The target is a toxin from Sphingomonadaceae.

Target sequence: MPKIRLTVAARQDLIAIQDHGLEYFGLEAVRVHMQGFERIFALLRTHPAAGEARPDYGDGIRAFSHRPHRVLYHVGEQTILILRILHSAMDAPSALGRRP

Starting nanobody, numbered sequentially along the chain: QLQLVESGGGLVQAGGSLRLSCTASGFTYYMGWFRQGPGKEREFVASINGIDGSTYYADSVKGRFTISRDNAKNTLYLQMNSLKSEDTAVYYCATSDLWLPLIYLDEDNIYWGKGTRVTVSS

Predicted complex (target, then binder):
């Protein structure tokens, strides 16, 4: 099975999601939401093509929803590269082409 | 400062058992074990969620190793049974400030203990 790898940007996205959730929604809400990402990463290892193809975001990019966020990723030879984890209100082409 | 102190390593015959311990000085989300064998890169062994107790194992150790945690003592255990020569390694206790299984994190984002050596003789 391919390994999950997080880009620096994707890791930073997750830290921000976790911190925001802890501040505004509390520990239980964050626990549940982070478990959702965990389930998605496990699914992508067994079914790399489970996300929707989004060639409008770039060659080979796929998206998988975890509301209010979406996981943007690329399927490599032996890796699933998690590029970004963005709030659904964010413009994905801008975020992928212009790093914050 | 968060500190991780491992113990329980030693020399054991193939087929034998060892129990490793790791005590953390503070709150942790996931705790786990990695190992580094001679001439190899450090690899994930097992992890446990400190809140709900869910566990994850590398395929190479499933059915032989059991991870557990004593929340009152903030102590992580790794029970290693049916040991093989390929289990020879320095075993590192690990944790992170991200609430995800440690297998998904780069080494830069993991807090490491000093390690405890396990040698399995044939």
């Amino acid at each position: 099975m391919p390994k999950i790898r997080l880009t620096v940007a994707a890791r930073q996205d997750l830290i921000a999601i976790q911190d925001h959730g802890l501040e505004y929604f509390g520990l239980e809400a964050v626990r549940v939401h982070m478990q959702g990402f965990e389930r998605i990463f496990a699914l992508l290892r067994t079914h790399p093509a489970a996300g929707e193809a989004r060639p409008d975001y770039g060659d080979g990019i796929r998206a998988f929803s975890h509301r209010p966020h979406r996981v943007l990723y690329h399927v490599g030879e032996q890796t699933i590269l998690i590029l970004r984890i963005l709030h659904s209100a964010m413009d994905a082409p801008s975020a992928l082409g212009r790093r914050p | 400062q968060l500190q991780l102190v491992e113990s329980g390593g030693g020399l054991v015959q193939a087929g034998g058992s060892l129990r490793l311990s790791c005590t953390a000085s503070g709150f942790t989300y996931y705790m786990g074990w990695f190992r580094q064998g001679p001439g190899k890169e450090r690899e994930f062994v097992a992890s446990i969620n400190g809140i709900d107790g869910s566990t994850y194992y590398a395929d190479s150790v499933k059915g032989r190793f059991t991870i557990s945690r004593d929340n009152a003592k903030n102590t992580l255990y790794l029970q290693m049974n049916s040991l093989k020569s390929e289990d020879t390694a320095v075993y590192y206790c690990a944790t992170s400030d991200l609430w995800l299984p440690l297998i998904y994190l780069d080494e830069d984002n993991i807090y490491w203990g000093k390690g405890t050596r396990v040698t399995v003789s044939s």

All structures and binding outcomes here come from computed models of the interface, not from measurements.

## Candidate 1

What happens when the nanobody receives W99L and N109S? The pair is predicted to be helpful and enters the parent sequence, the best design so far. Leu99 keeps tryptophan's backbone hydrogen bond to target Gln18 and its contact with Arg31 and Met34, but gives up Leu27 and Val30. Ser109, like asparagine, hydrogen-bonds to target Arg11. These contacts do not explain the gain.

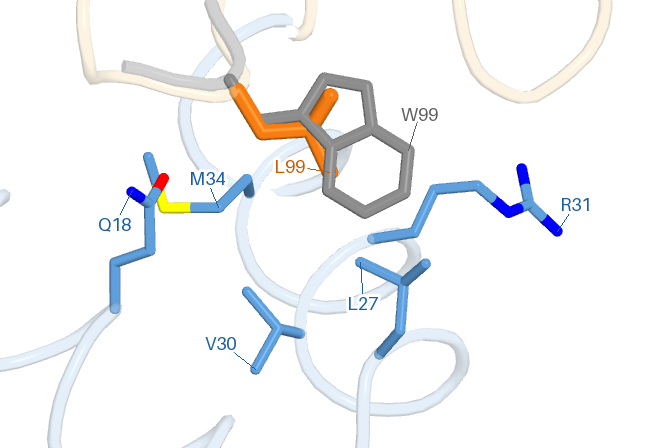
W99L, with the old side chain gray, the new one orange, and target Gln18, Leu27, Val30, Arg31 and Met34 blue. Dashes in these pictures mark polar contacts in a single prediction; some don't hold up in repeat predictions, and the text doesn't count them.

## Candidate 2

Does I110L, an exchange of isomers, matter? It outperforms the parent sequence in silico and is kept. Neither residue touches the target consistently, and neighboring Ser109 loses its side-chain hydrogen bond to target Arg11, so the contacts offer no reason for the benefit.

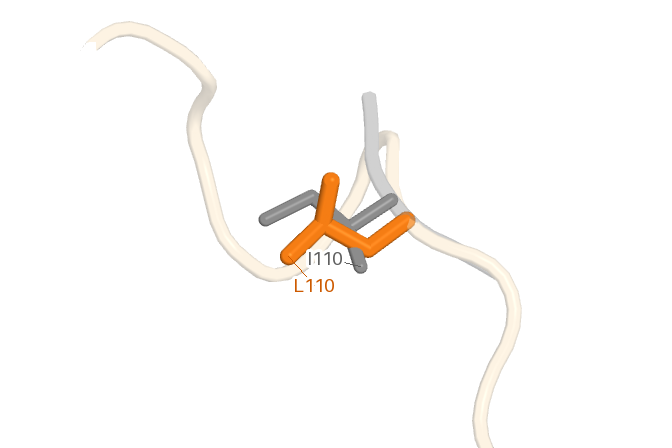
I110L, with no target residue near enough to draw.

## Candidate 3

How does S109W fare? It is predicted to be very harmful and is dropped. Serine rests against target Arg11 and makes a backbone hydrogen bond with it, whereas with tryptophan the nanobody cannot be placed reliably. The large ring may not fit beside the arginine.

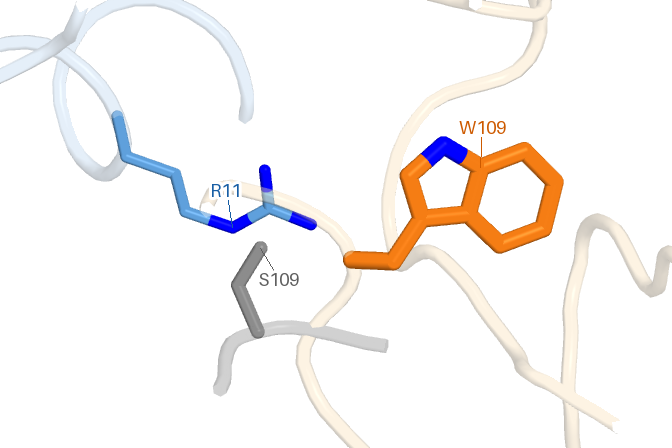
S109W beside target Arg11.

## Candidate 4

What about S96W with S109E? This candidate underperforms badly in silico, so both serines stay. Glu109 forms a salt bridge with target Arg11, while position 96 has no lasting target contact before or after. Binder Leu99 trades packing against target Arg31 for Gln18. The bulk of Trp96 may distort the loop, though the edits are not tested separately.

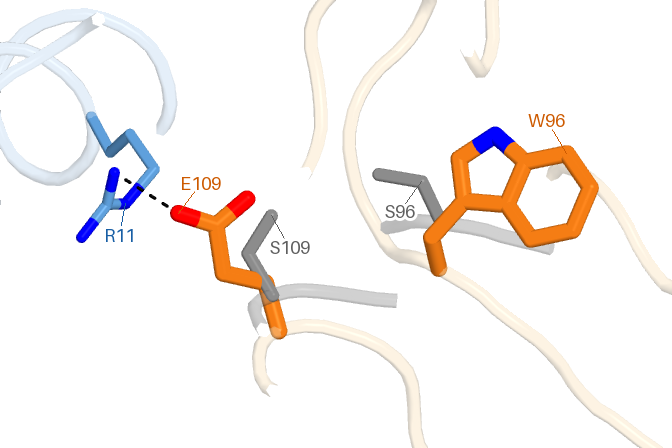
S109E and S96W, with target Arg11.

## Candidate 5

What do L99Y and P101V do together? They are predicted to be harmful and are left out. Tyr99 reaches the same target residues as leucine, and Val101 adds a backbone hydrogen bond to target Glu38, which proline only leans against. Binder Ile51, however, loses touch with target Arg31, perhaps because the aromatic ring crowds that area.

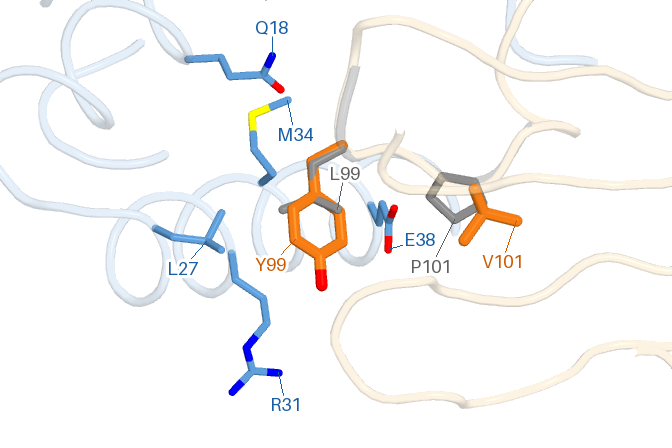
L99Y and P101V among target Gln18, Leu27, Arg31, Met34 and Glu38.

## Candidate 6

Does L98I make a difference? It underperforms in silico, and Leu98 remains. Leucine lies against target Leu14 and Ile15, while isoleucine exchanges Leu14 for Arg11. Branching nearer the backbone probably suits this hydrophobic helix face less well.

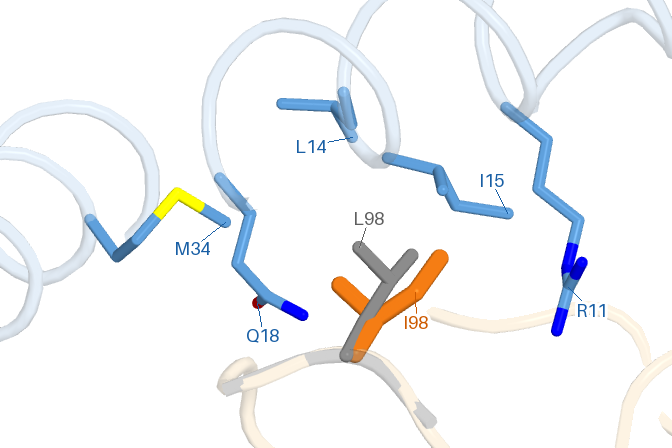
L98I near target Arg11, Leu14 and Ile15.

## Candidate 7

What is the effect of P101R? The edit is predicted to be helpful and joins the parent sequence. Arg101 keeps proline's contact with target Glu38 and adds a backbone hydrogen bond to it, while binder Leu98 now reaches target Gln18. Unlike proline, arginine has a backbone NH to donate. Valine also made such a bond in an unsuccessful pair, so positive charge near the glutamate may contribute too.

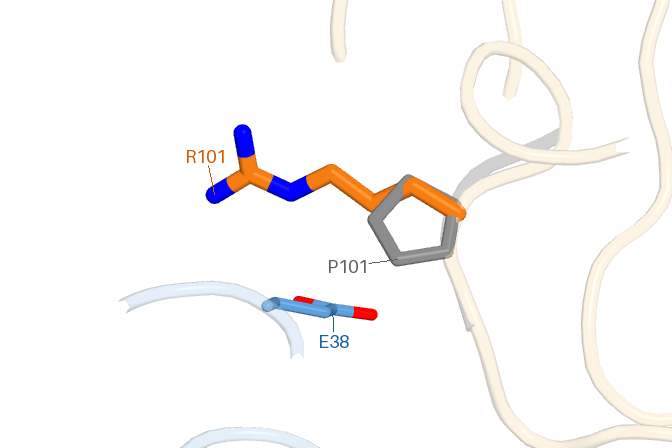
P101R beside target Glu38.

## Candidate 8

How do R101P and Y104D compare with the parent sequence? They underperform by a wide margin in silico and are discarded. Proline gives up the backbone bond to target Glu38. Asp104 forms a salt bridge with target Arg45 but abandons tyrosine's contacts with Ile4, Glu38 and Phe41, and binder Leu100 also leaves Phe41. A charge pair seems a poor substitute for covering this largely hydrophobic patch.

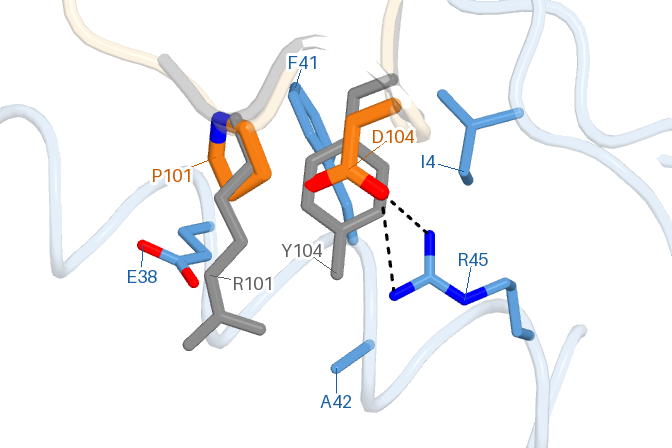
Y104D and R101P, with target Ile4, Glu38, Phe41 and Arg45.

## Candidate 9

What follows from I51V plus S109D? The candidate outperforms in silico, and both edits carry forward. Asp109 adds a salt bridge to serine's contact with target Arg11. Val51 touches target Arg31 as well as Leu27, binder Asp52 settles against Arg31, and binder Tyr30 hydrogen-bonds to target Glu38. Charge pairing and a closer fit could both contribute.

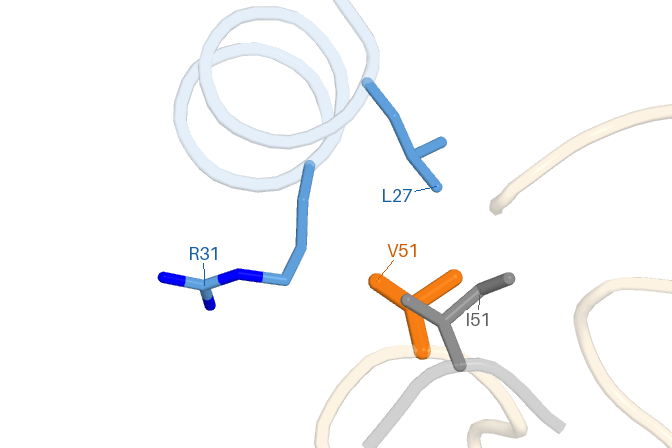
I51V next to target Leu27 and Arg31.

## Candidate 10

Where do L100H and Y104M lead? The combination is predicted to be severely harmful and is rejected. In the parent sequence, Leu100 and Tyr104 together cover target Ile4, Met34, Glu38 and Phe41; after the edits, no dependable binding arrangement emerges. Histidine's polarity, the loss of tyrosine's broad ring, or both may be responsible.

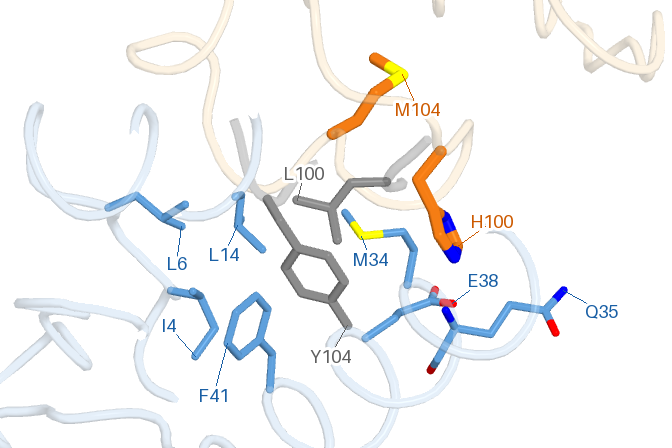
L100H and Y104M near target Ile4, Met34, Glu38 and Phe41.

## Candidate 11

And L99P together with L100I? In silico the pair greatly underperforms, so both leucines stay. Pro99 loses the backbone hydrogen bond to target Gln18 and moves from Arg31 to Leu14 and Met34. Ile100 retains only target Phe41. The nanobody shifts, breaking its Asp52 salt bridge with target Arg31 and pulling its Leu98 off target Leu14 and Ile15. Proline's rigid ring and missing NH plausibly drive this rearrangement, although Ile100 may share the blame.

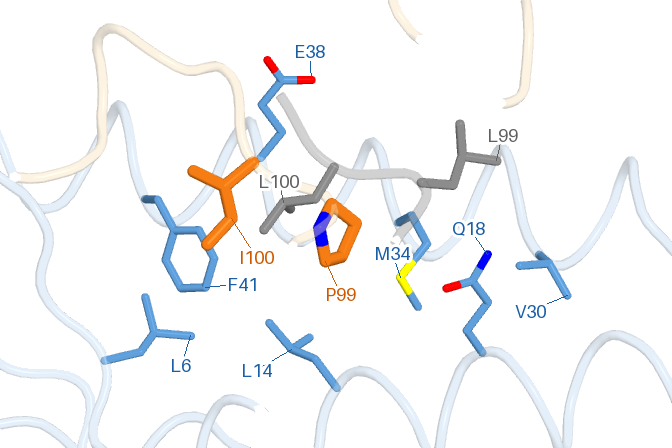
L99P and L100I among target Leu14, Gln18, Met34 and Phe41.

## Candidate 12

What comes of V51Y with L98W? They are predicted to be highly harmful, and neither is adopted. Val51 normally meets target Leu27 and Arg31, and Leu98 meets target Leu14, Ile15 and Gln18. With aromatic rings at both positions, the modelled placement becomes uncertain, suggesting that at least one site lacks room.

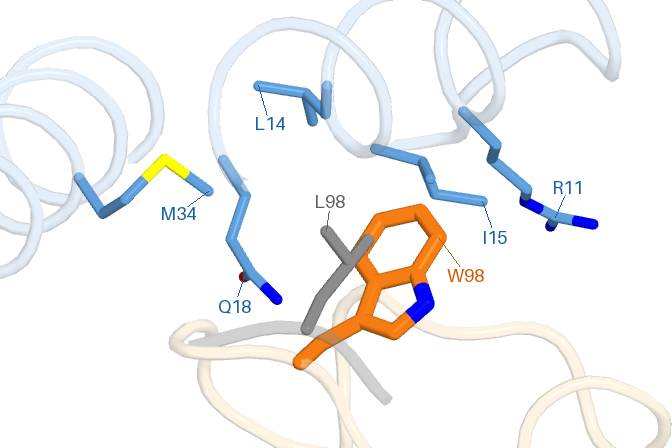
L98W facing target Leu14, Ile15 and Gln18.

## Candidate 13

How does the nanobody respond to D97Q and L98M? It underperforms sharply in silico, leaving the parent sequence unchanged. Gln97 keeps the backbone bond to target Gln18 but loses aspartate's salt bridge with Arg11, which gains binder Asp106 as a partner. Met98 holds target Leu14 and Ile15 but not Gln18, and binder Tyr30 loses its bond to target Glu38. Both the lost charge and the altered shape may matter.

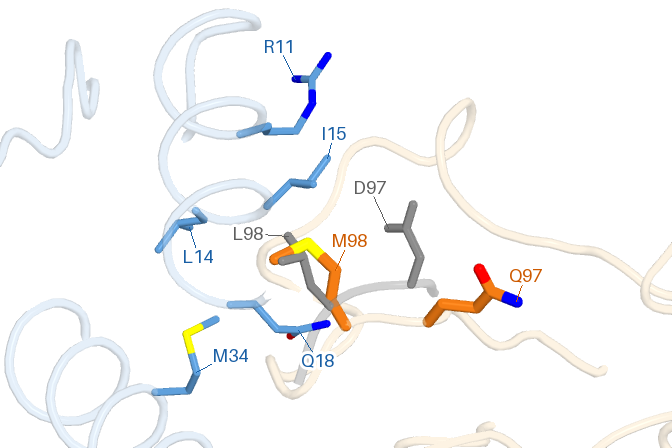
L98M and D97Q, with target Arg11, Leu14, Ile15 and Gln18.

## Candidate 14

What does V51E do on its own? It is predicted to be strongly harmful, and valine is retained. Glutamate only grazes target Leu27 and Arg31, where valine sits snugly. Binder Asp52 also loses its packing against Arg31, and binder Tyr30 its bond to target Glu38. Despite the nearby positive charge, this site appears to favor nonpolar contact with the leucine and the arginine's hydrocarbon stem.

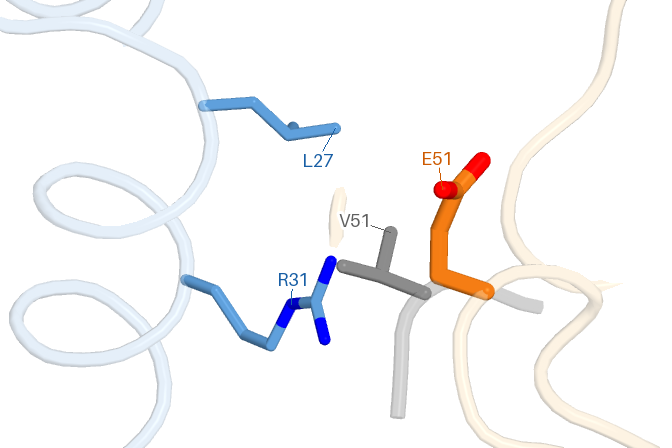
V51E beside target Leu27 and Arg31.

## Candidate 15

What if L99W restores the starting residue? The candidate underperforms in silico, so Leu99 stays. Tryptophan keeps leucine's contacts and adds target Leu27 and Met34, but binder Val51 loses its hold on Leu27 and Arg31, and binder Asp52 no longer rests against Arg31. As with tyrosine earlier, a large ring seems to displace other parts of the nanobody.

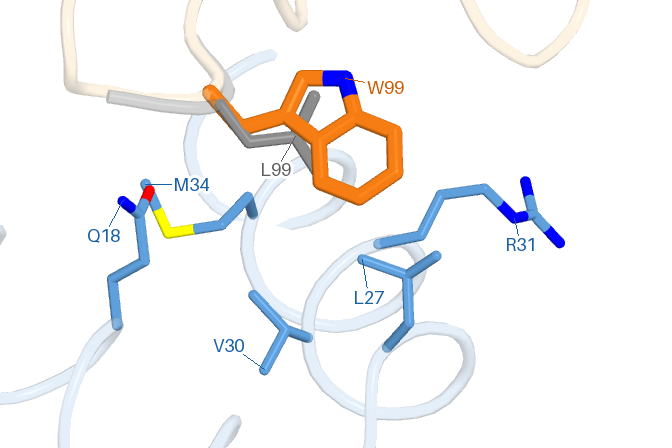
L99W among target Gln18, Leu27, Arg31 and Met34.

## Candidate 16

How do Y56N and L98H perform? Together they are predicted to be very harmful and are set aside. Tyr56 only brushes target Glu38, and asparagine makes no consistent contact. His98 keeps target Ile15 but trades Leu14 and Gln18 for Arg11. Among other changes, binder Arg101 gains a salt bridge to target Glu38, while binder Val51 and Leu99 leave target Arg31. A polar ring on the hydrophobic helix face is a plausible cause, but its effect is not isolated.

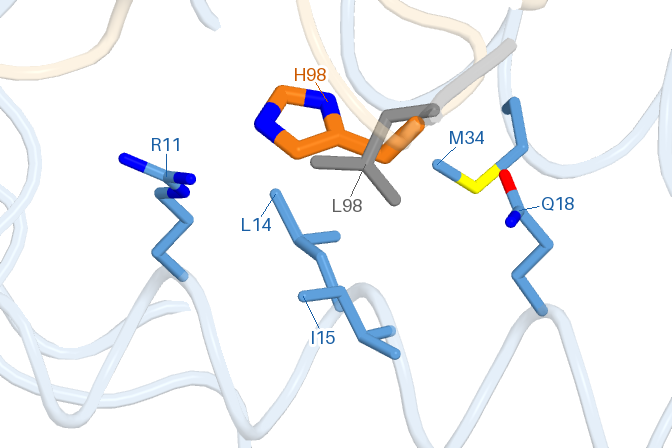
L98H near target Arg11, Leu14, Ile15 and Gln18.

## Candidate 17

What does D109N change? It underperforms in silico, and Asp109 is kept. Asparagine still touches target Arg11, but a hydrogen bond replaces the salt bridge. Since the two side chains are nearly the same shape, the charge probably accounts for the difference.

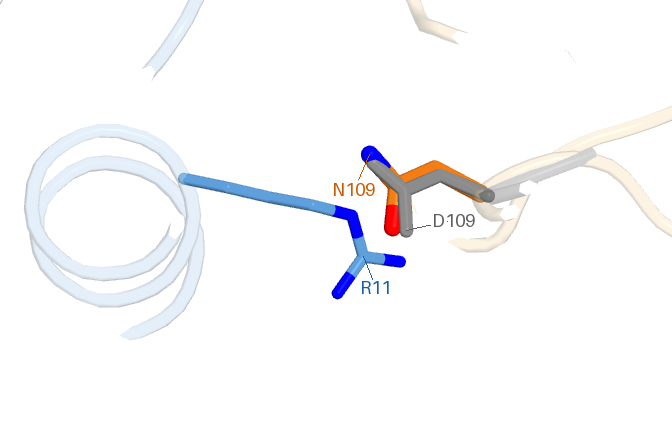
D109N beside target Arg11.

## What the predictions favor

The best design overall is candidate 9, which carries I51V, W99L, P101R, N109D and I110L relative to the start and far outperforms it in silico.

Final sequence: QLQLVESGGGLVQAGGSLRLSCTASGFTYYMGWFRQGPGKEREFVASINGVDGSTYYADSVKGRFTISRDNAKNTLYLQMNSLKSEDTAVYYCATSDLLLRLIYLDEDDLYWGKGTRVTVSS

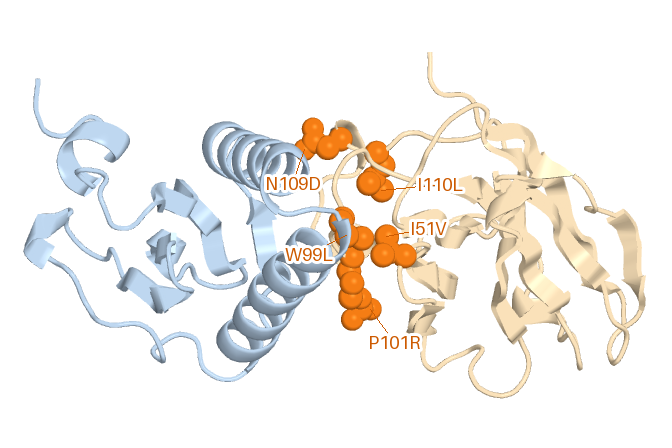
The final complex, with the target pale blue, the nanobody pale orange and side chains that differ from the start as orange spheres.

Binder positions 97 to 101 and 104 carry most of the modelled interface. The predictions favor leucine at 98 against target Leu14 and Ile15, and leucine at 99 with its backbone free to bond to target Gln18. They also appear to favor hydrophobic Leu100 and aromatic Tyr104 over target Phe41, although these positions change only in paired edits. A small nonpolar residue at binder position 51 suits target Leu27 and Arg31.

Around this core, the favored design complements the target's charges: binder Asp97 and Asp109 pair with target Arg11, binder Asp52 pairs with target Arg31, and binder Tyr30 and Arg101 hydrogen-bond to target Glu38. Leucine is preferred at binder position 110, for reasons the contacts do not reveal.

The predictions disfavor tryptophan at binder positions 99 and 109, glutamate at 51, and even a modest change of shape at 98. Candidates with proline at 99 or polar replacements in the hydrophobic core also fare poorly. A new salt bridge or extra contact is not expected to help when it comes at the cost of the surrounding packing.